# Side-chain swaps in an antibody Fv against a VRR-NUC domain-containing protein

The starting design was an antibody Fv set across the helices and loops of a VRR-NUC domain-containing protein, with both its heavy chain (HC) and light chain (LC) engaged. All structures here were computer models, and the effects on binding were predicted from them rather than measured.

Target: MSQPEARLARAIRLELTQRGVFVFKVHGSSMMMAGLPDLIGCHEGRFIAIECKMPGNTTSRIQDLIHSKIEAAGGRVIVAYSVTDALKALRR

Starting design: VH: QITLKESGPTLVKPTQTLTLTCTFSGFSLDTVHVDLSWIRQPPGKALEWLALINDTDYTYNNPSLKSRLTVTKDTSKNQVVLTMTNMDPVDTATYYCARAYRRNPLDYWGQGTLVTVSS VL: DIQMTQSPSSLSTSVGDRVTITCRASQGIDDSLAWYQQKPGKAPKLLIYEADTLQSGVASRFSGSGSGTDFTFTISSLQPEDVATYFCQQRYRGPLTFGQGTKLEIK

Predicted structure:
């Protein structure tokens, strides 16, 4: 995760935490599954995952695969370019 | 049945602002992982990707044209609007709107509309 | 920006021939590449995405391969209806740039 993406993830985590959303940052390591989202948590009883992206960047194939598995299991995936994107997606 | 159609003026004078509307049916721009792009093609030349707007109203403009482009959507009318300022004869092209969903880039296209920029 | 360079610019060949078109990215794009077919006066049609995945409803004679910077599009046996211009597009990072196109004709 790039420095700007890490700052975005922190900003989203802090804003969502202030709003009572249980959310935490996934810290990557060589022992973890590839393609894990930047943030995971629970909102109103539903598993959530948030992928943070800088402007113009797209999700990778492995990220899309993980997102599809989360959605198939009933979870919710958000791709966010800003705190505003994340908040809009959660209100849906 | 998914369809898209571009509409707007076909003749624009240099320095004027172009406004094009993409009207679509068969899908919603509020569907997760959906986005809509604008692409143009000068006669006989390569395609140029201009901008996109997605399901959470995130927009991204091609940096080569960034300050000239604005994209907005009206979900209730199934419309996306492209505004391009300070038109020049080199901007003469067929303009397309096209939809993407997840891994399927630009899977449905409008028929295109030719916009000519001349004095 | 990521530059996409296609080869050849044009190609003339016979019905039944194998056709190969290449696309090269100026930097690594993993497998984030699509191929489109465009007939005169028409919008492009998506044929292949993710470098090697055939779009639903597209004939099996079309295929793609490659990853990183070098990609190949193949028509296994050229049909008369395949006369068109073919474009690659990278989807790795915006702006989502296209190759300049390859015009395919029948001798």
């Amino acid at each position: 995760m790039s420095q700007p993406e890490a700052r975005l993830a922190r900003a989203i985590r802090l804003e969502l935490t202030q709003r009572g959303v249980f959310v935490f940052k996934v810290h990557g390591s060589s022992m973890m599954m590839a393609g894990l989202p930047d943030l995971i948590g629970c909102h109103e009883g539903r598993f959530i995952a948030i992928e943070c992206k800088m402007p113009g960047n797209t999700t990778s194939r492995i990220q899309d695969l993980i997102h599809s598995k989360i959605e198939a299991a009933g979870g919710r995936v958000i791709v966010a370019y800003s705190v505003t994107d994340a908040l809009k997606a959660l209100r849906r | 049945q998914i369809t898209l159609k571009e509409s707007g003026p076909t003749l624009v004078k240099p320095t004027q602002t172009l406004t094009l509307t993409c009207t679509f049916s068969g899908f919603s721009l509020d569907t997760v992982h959906v986005d809509l792009s604008w692409i143009r093609q000068p006669p006989g030349k390569a395609l140029e990707w201009l901008a996109l707007i997605n399901d959470t109203d995130y927009t991204y403009n091609n940096p080569s044209l960034k300050s000239r482009l604005t994209v907005t959507k009206d979900t209730s009318k199934n419309q996306v609007v492209l505004t391009m300022t300070n038109m020049d004869p080199v901007d003469t092209a067929t303009y397309y709107c096209a939809r993407a969903y997840r891994r399927n880039p630009l899977d449905y296209w409008g028929q295109g509309t030719l916009v000519t920029v001349s004095s | 920006d990521i530059q996409m360079t296609q080869s050849p610019s044009s190609l003339s060949t016979s019905v039944g021939d194998r056709v190969t078109i290449t696309c090269r990215a100026s930097q690594g794009i993993d497998d984030s590449l699509a191929w489109y077919q465009q007939k005169p006066g028409k919008a492009p049609k998506l044929l292949i995405y993710e470098a090697d995945t055939l779009q639903s409803g597209v004939a099996s004679r079309f295929s793609g391969s490659g990853s990183g910077t070098d990609f190949t599009f193949t028509i296994s046996s050229l049909q008369p209806e395949d006369v068109a211009t073919y474009f690659c597009q990278q989807r790795y990072r915006g702006p989502l740039t296209f190759g300049q196109g390859t015009k395919l004709e029948i001798k």

Numbering runs sequentially along each chain, not by an antibody scheme. Binder residues carry HC or LC, and the rest belong to the target.

Much of the interface was charged. HC Asp55 and HC Asp57 paired with Arg92 and Lys88 near the target's C terminus, HC Arg102 paired with Glu71, and LC Asp31 and LC Glu50 shared Arg61. The target loop from Pro55 to Thr58 was held by two CDR-H2 tyrosines and the backbone of CDR-L3.

## 1. HC D57W + LC D31E

The first candidate changed two salt-bridging residues: HC Asp57, partner of Lys88, and LC Asp31, partner of Arg61. What the pair produced, in the prediction, was weaker binding than the start. No reliable pose emerged. Tryptophan removes a charge and glutamate moves one outward, so either swap could have been responsible.

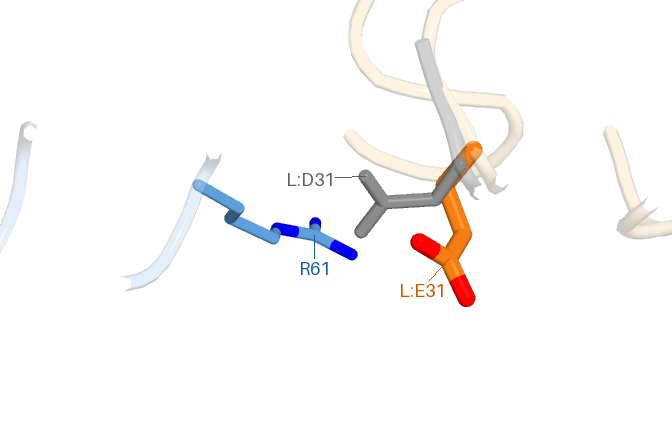
LC D31E beside target Arg61, with the old side chain gray, the new one orange and the target blue. The close-ups each come from a single predicted structure, whose polar contacts are dashed; the text goes by what most predictions agree on, which may be fewer bonds.

## 2. HC Y60H

HC Tyr60, in CDR-H2, rested against Pro55 and Gly56. The histidine variant seemed, in the model, to bind less strongly than the running best. It could not be placed with confidence, but a smaller, more polar ring may have supported the loop less well in this background.

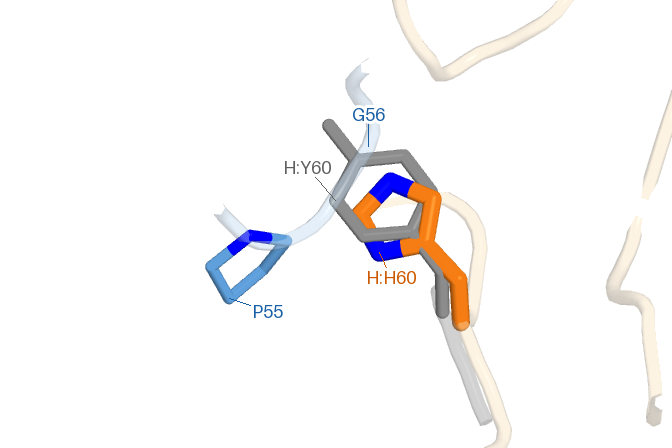
HC Y60H with target Pro55 and Gly56.

## 3. HC H33G

HC His33, in CDR-H1, hydrogen-bonded to Glu71. With glycine there, the binder was expected to bind less tightly. Its contacts were uncertain, though glycine cannot make a side-chain bond and might also have loosened the CDR.

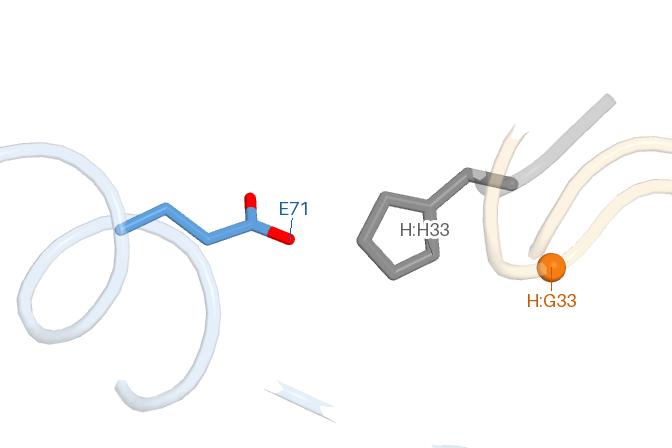
HC H33G with target Glu71.

## 4. HC T56Y

HC Thr56, in CDR-H2, sat against Ala89 on a target helix. What tyrosine produced was weaker predicted binding. The model settled on no convincing arrangement, perhaps because the ring was too bulky so close to the helix.

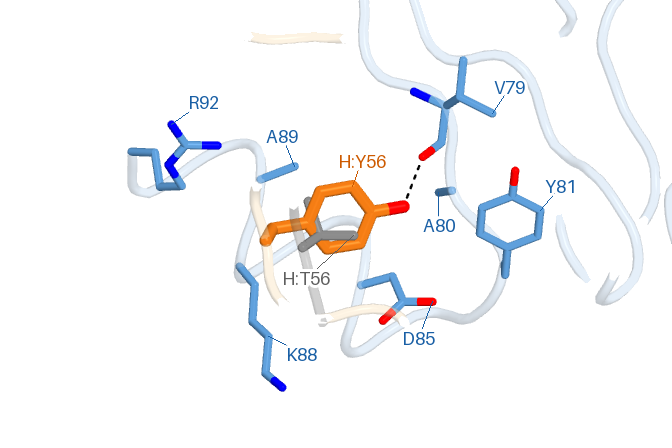
HC T56Y among target residues including Tyr81, Asp85, Lys88 and Ala89.

## 5. HC T56D + HC R103M

This candidate altered HC Thr56, against Ala89, and HC Arg103 of CDR-H3, against Asp64. It appeared in the model to bind less strongly than the running best, which was still the start. The pose was unresolved. A new acid beside the helix or a lost positive charge near Asp64 could each have contributed.

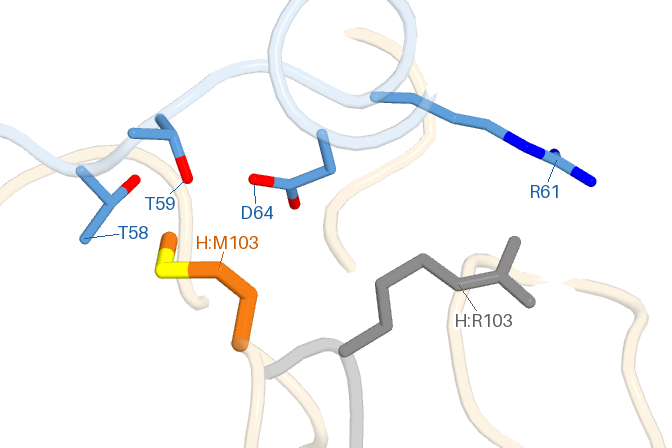
HC R103M laid onto the earlier design's pose, with target Thr58, Thr59, Arg61 and Asp64.

## 6. LC L96Y

LC Leu96, in CDR-L3, only grazed Thr58. With tyrosine, the binder was expected to bind more tightly, and this candidate became the running best. The new residue lay against Gly56 and Thr58 and hydrogen-bonded to the Gly56 backbone. Its longer reach and polar tip probably suited the exposed loop well enough to outweigh the loss of LC Asp31's packing against Arg61.

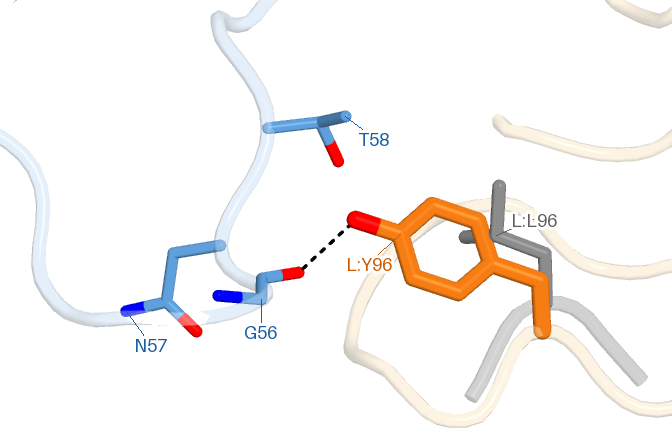
LC L96Y with target Gly56, Asn57 and Thr58.

## 7. HC Y60H

With LC Tyr96 in place, HC Tyr60 still covered Pro55 and Gly56. What histidine produced here was much weaker predicted binding. There was no trustworthy pose to inspect, but this design too seemed to depend on the larger ring.

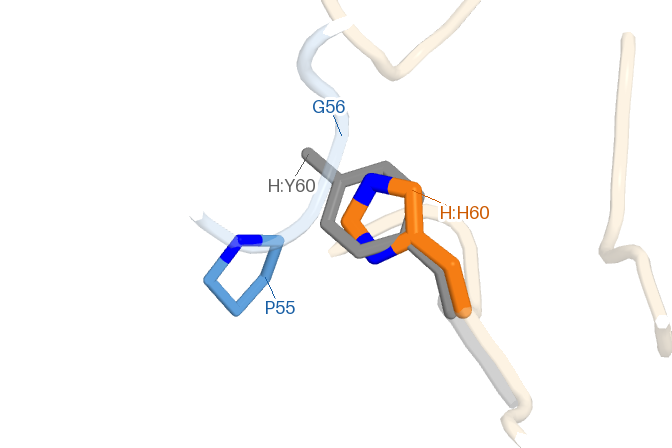
HC Y60H beside target Pro55 and Gly56.

## 8. HC D57N

HC Asp57 formed the salt bridge to Lys88. The asparagine variant seemed, by computation, to bind far less strongly than the running best. Its placement was uncertain. Since asparagine keeps roughly the shape of aspartate, the missing charge was the likely cause.

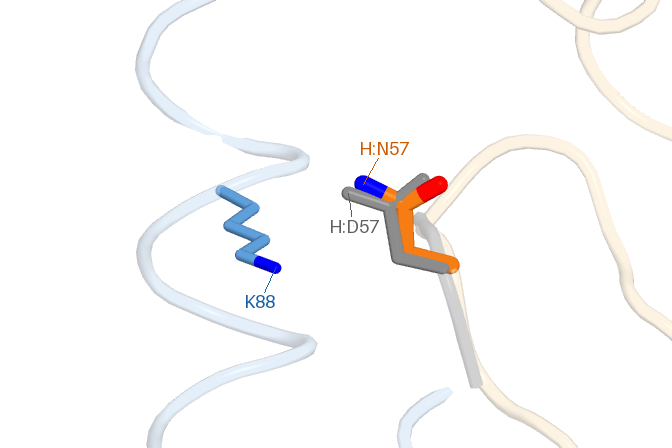
HC D57N laid onto the earlier design's pose, with target Lys88.

## 9. HC D55W

HC Asp55, in CDR-H2, paired with Arg92. With tryptophan, the binder was expected to bind much less tightly. No dependable complex was obtained. The swap removed the charge and added considerable bulk, and both may have hurt.

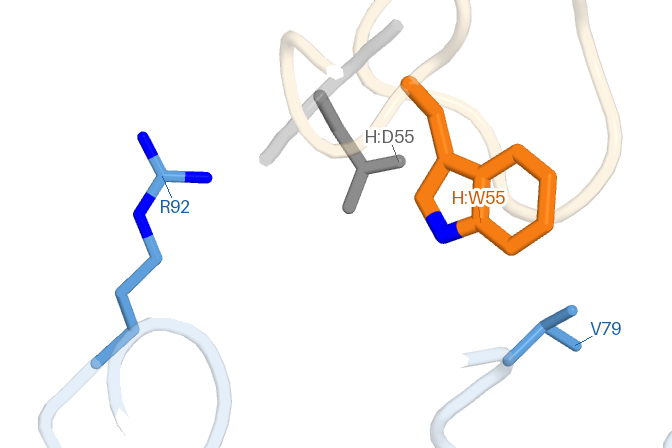
HC D55W with target Val79 and Arg92.

## 10. HC R103T

In the running best, HC Arg103 lay along Ser60, Arg61 and Asp64 and hydrogen-bonded to the Thr59 backbone. What threonine produced was a large drop in predicted binding. The geometry remained unclear, but a short, branched side chain presumably could not span that stretch.

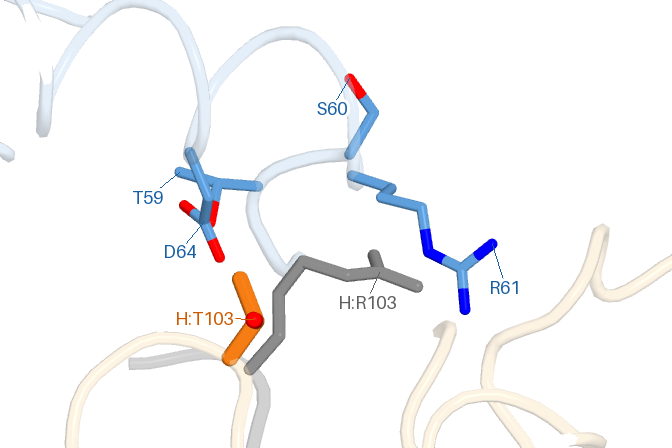
HC R103T laid onto the earlier design's pose, with target Thr59, Ser60, Arg61 and Asp64.

## 11. HC D55E

This swap lengthened HC Asp55, the partner of Arg92, by one methylene. The variant appeared in the model to bind less strongly than the running best. Glutamate merely brushed Arg92, which formed a salt bridge with HC Asp30 instead. Charge alone was apparently not enough here, and the acid also needed aspartate's length.

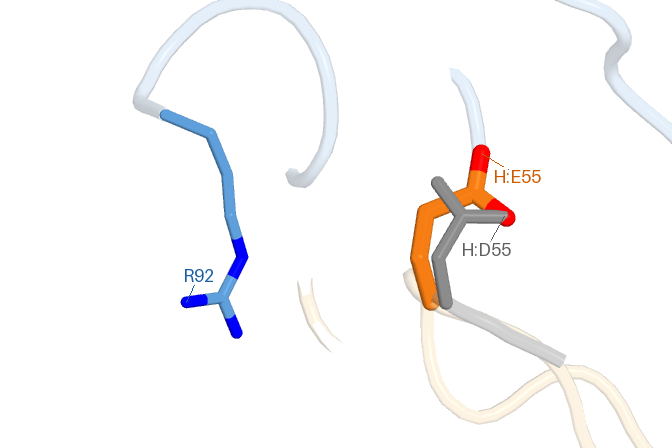
HC D55E with target Arg92.

## 12. HC P105R + LC R91G

HC Pro105, in CDR-H3, had no consistent target contact, while LC Arg91, in CDR-L3, hydrogen-bonded through its backbone to Thr58. With both swaps, the binder was expected to bind more tightly, and both were carried forward.

HC Arg105 made no lasting contact either, and LC Gly91 scarcely reached Thr58. Elsewhere, HC Thr56 gained a backbone hydrogen bond to Lys88. These contacts did not readily explain the gain. The CDRs may have settled differently, and neither swap could be credited alone.

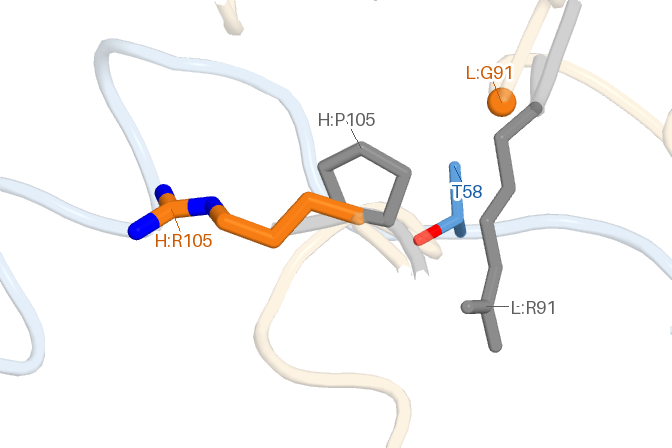
HC P105R + LC R91G with target Thr58.

## 13. HC Y60H

In the new running best, HC Tyr60 again lay on Pro55 and Gly56. What histidine produced this time was essentially unaltered predicted binding, and tyrosine stayed. HC His60 kept the Gly56 contact but not the one with Pro55. The preceding pair of swaps may have made the interface less reliant on this ring, so the cost of a swap can depend on its background.

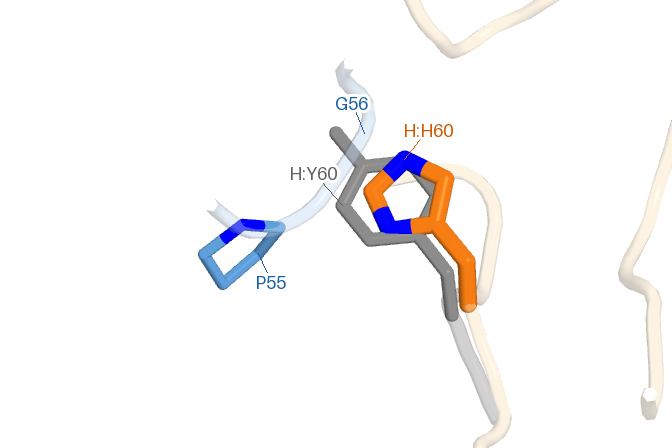
HC Y60H next to target Pro55 and Gly56.

## 14. HC Y58I

HC Tyr58, in CDR-H2, leaned on Tyr81 and hydrogen-bonded to the Gly56 backbone. The isoleucine variant seemed, in the prediction, to bind far less strongly than the running best. It yielded no credible pose. With neither ring nor hydroxyl, isoleucine probably could not link those two target loops.

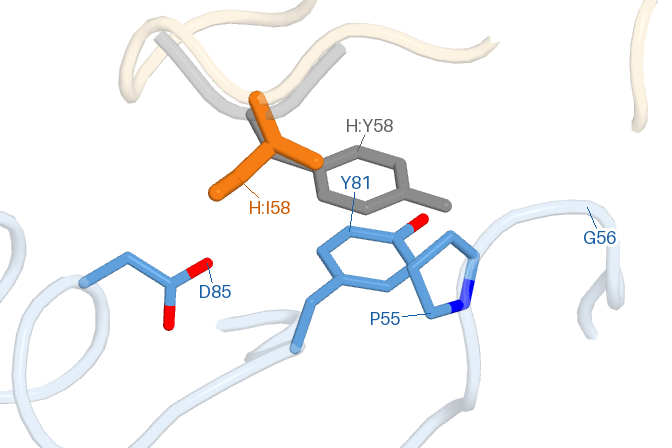
HC Y58I with target Pro55, Gly56, Tyr81 and Asp85.

## 15. LC G94A

LC Gly94, in CDR-L3, shared a backbone-to-backbone hydrogen bond with Gly56. With alanine, the binder was expected to bind more tightly, giving a new running best. The bond survived and alanine added packing against Gly56, whose lack of a side chain plausibly left room for a methyl group.

Other shifts may also have mattered. HC His33 moved its hydrogen bond from Glu71 to His67, and LC Tyr96 lost its bond to the Gly56 backbone.

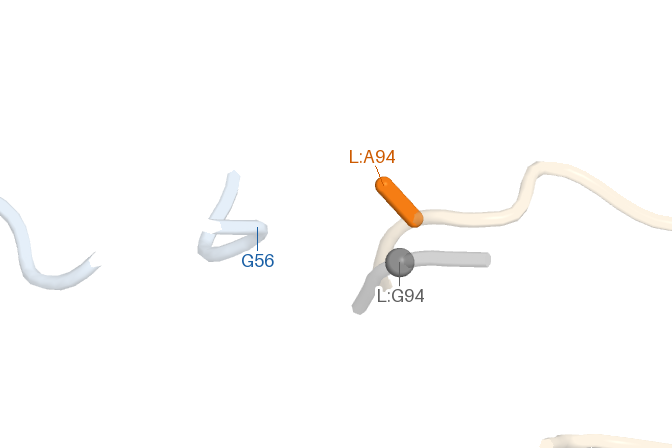
LC G94A with target Gly56.

## 16. HC N54L

HC Asn54, in CDR-H2, made only glancing contact with Tyr81. What leucine produced was much weaker predicted binding. The variant could not be positioned reliably, and so slight a contact did not explain the loss. Asparagine may have helped shape CDR-H2 for its neighbours.

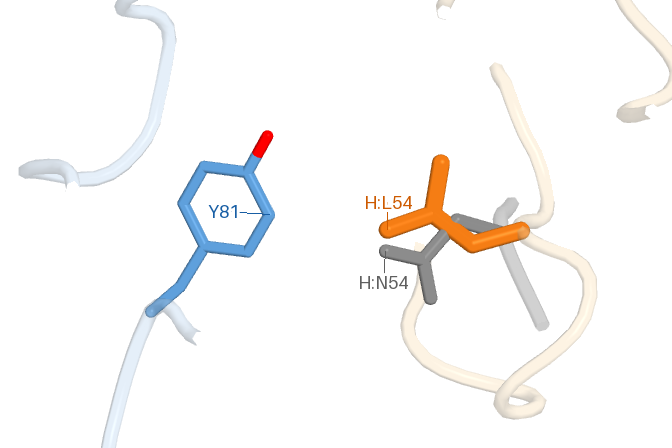
HC N54L with target Tyr81.

## The best design

Candidate 15 was the best overall, carrying HC P105R + LC R91G + LC G94A + LC L96Y. It was predicted to bind far better than the start, with a confidently modelled interface.

Final design: VH: QITLKESGPTLVKPTQTLTLTCTFSGFSLDTVHVDLSWIRQPPGKALEWLALINDTDYTYNNPSLKSRLTVTKDTSKNQVVLTMTNMDPVDTATYYCARAYRRNRLDYWGQGTLVTVSS VL: DIQMTQSPSSLSTSVGDRVTITCRASQGIDDSLAWYQQKPGKAPKLLIYEADTLQSGVASRFSGSGSGTDFTFTISSLQPEDVATYFCQQGYRAPYTFGQGTKLEIK

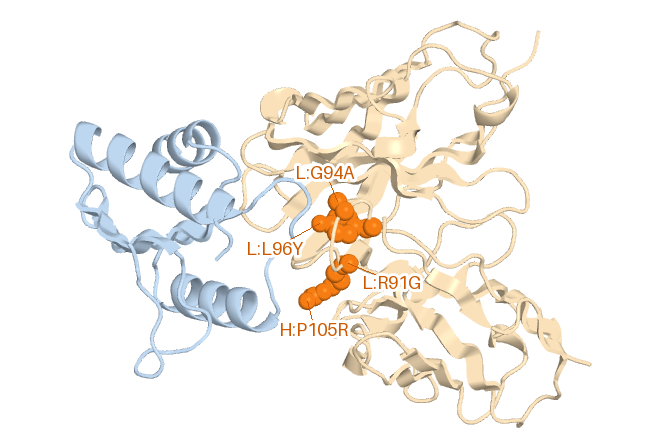
The whole final complex, with the target pale blue, the binder pale orange and side chains that differ from the start as orange spheres.

## What this target wants

The predictions favored a close fit around the target's Pro55 to Thr58 loop. That meant tyrosine at HC 58 to link Gly56 with Tyr81, alanine at LC 94 against Gly56, and tyrosine at LC 96, which in the final model hydrogen-bonded to Thr58. Tyrosine was the safer choice at HC 60, where histidine was tolerated in only one background. HC Arg105 and LC Gly91 were favored as a pair, for unclear reasons.

On the charged surface, they favored aspartates at HC 55 and HC 57 for Arg92 and Lys88, and a long arginine at HC 103 reaching from Thr59 to Asp64. The final model also held Arg61 with LC Asp31 and LC Glu50, and Asp64 and Glu71 with HC Arg102, although none of those three binder residues was varied alone.

The changes to avoid, on these predictions, were neutralizing HC Asp57, lengthening HC Asp55, putting large aromatics at HC 55 or HC 56, shortening HC Arg103, stripping the ring from HC His33 or HC Tyr58, and replacing the polar HC Asn54 with leucine.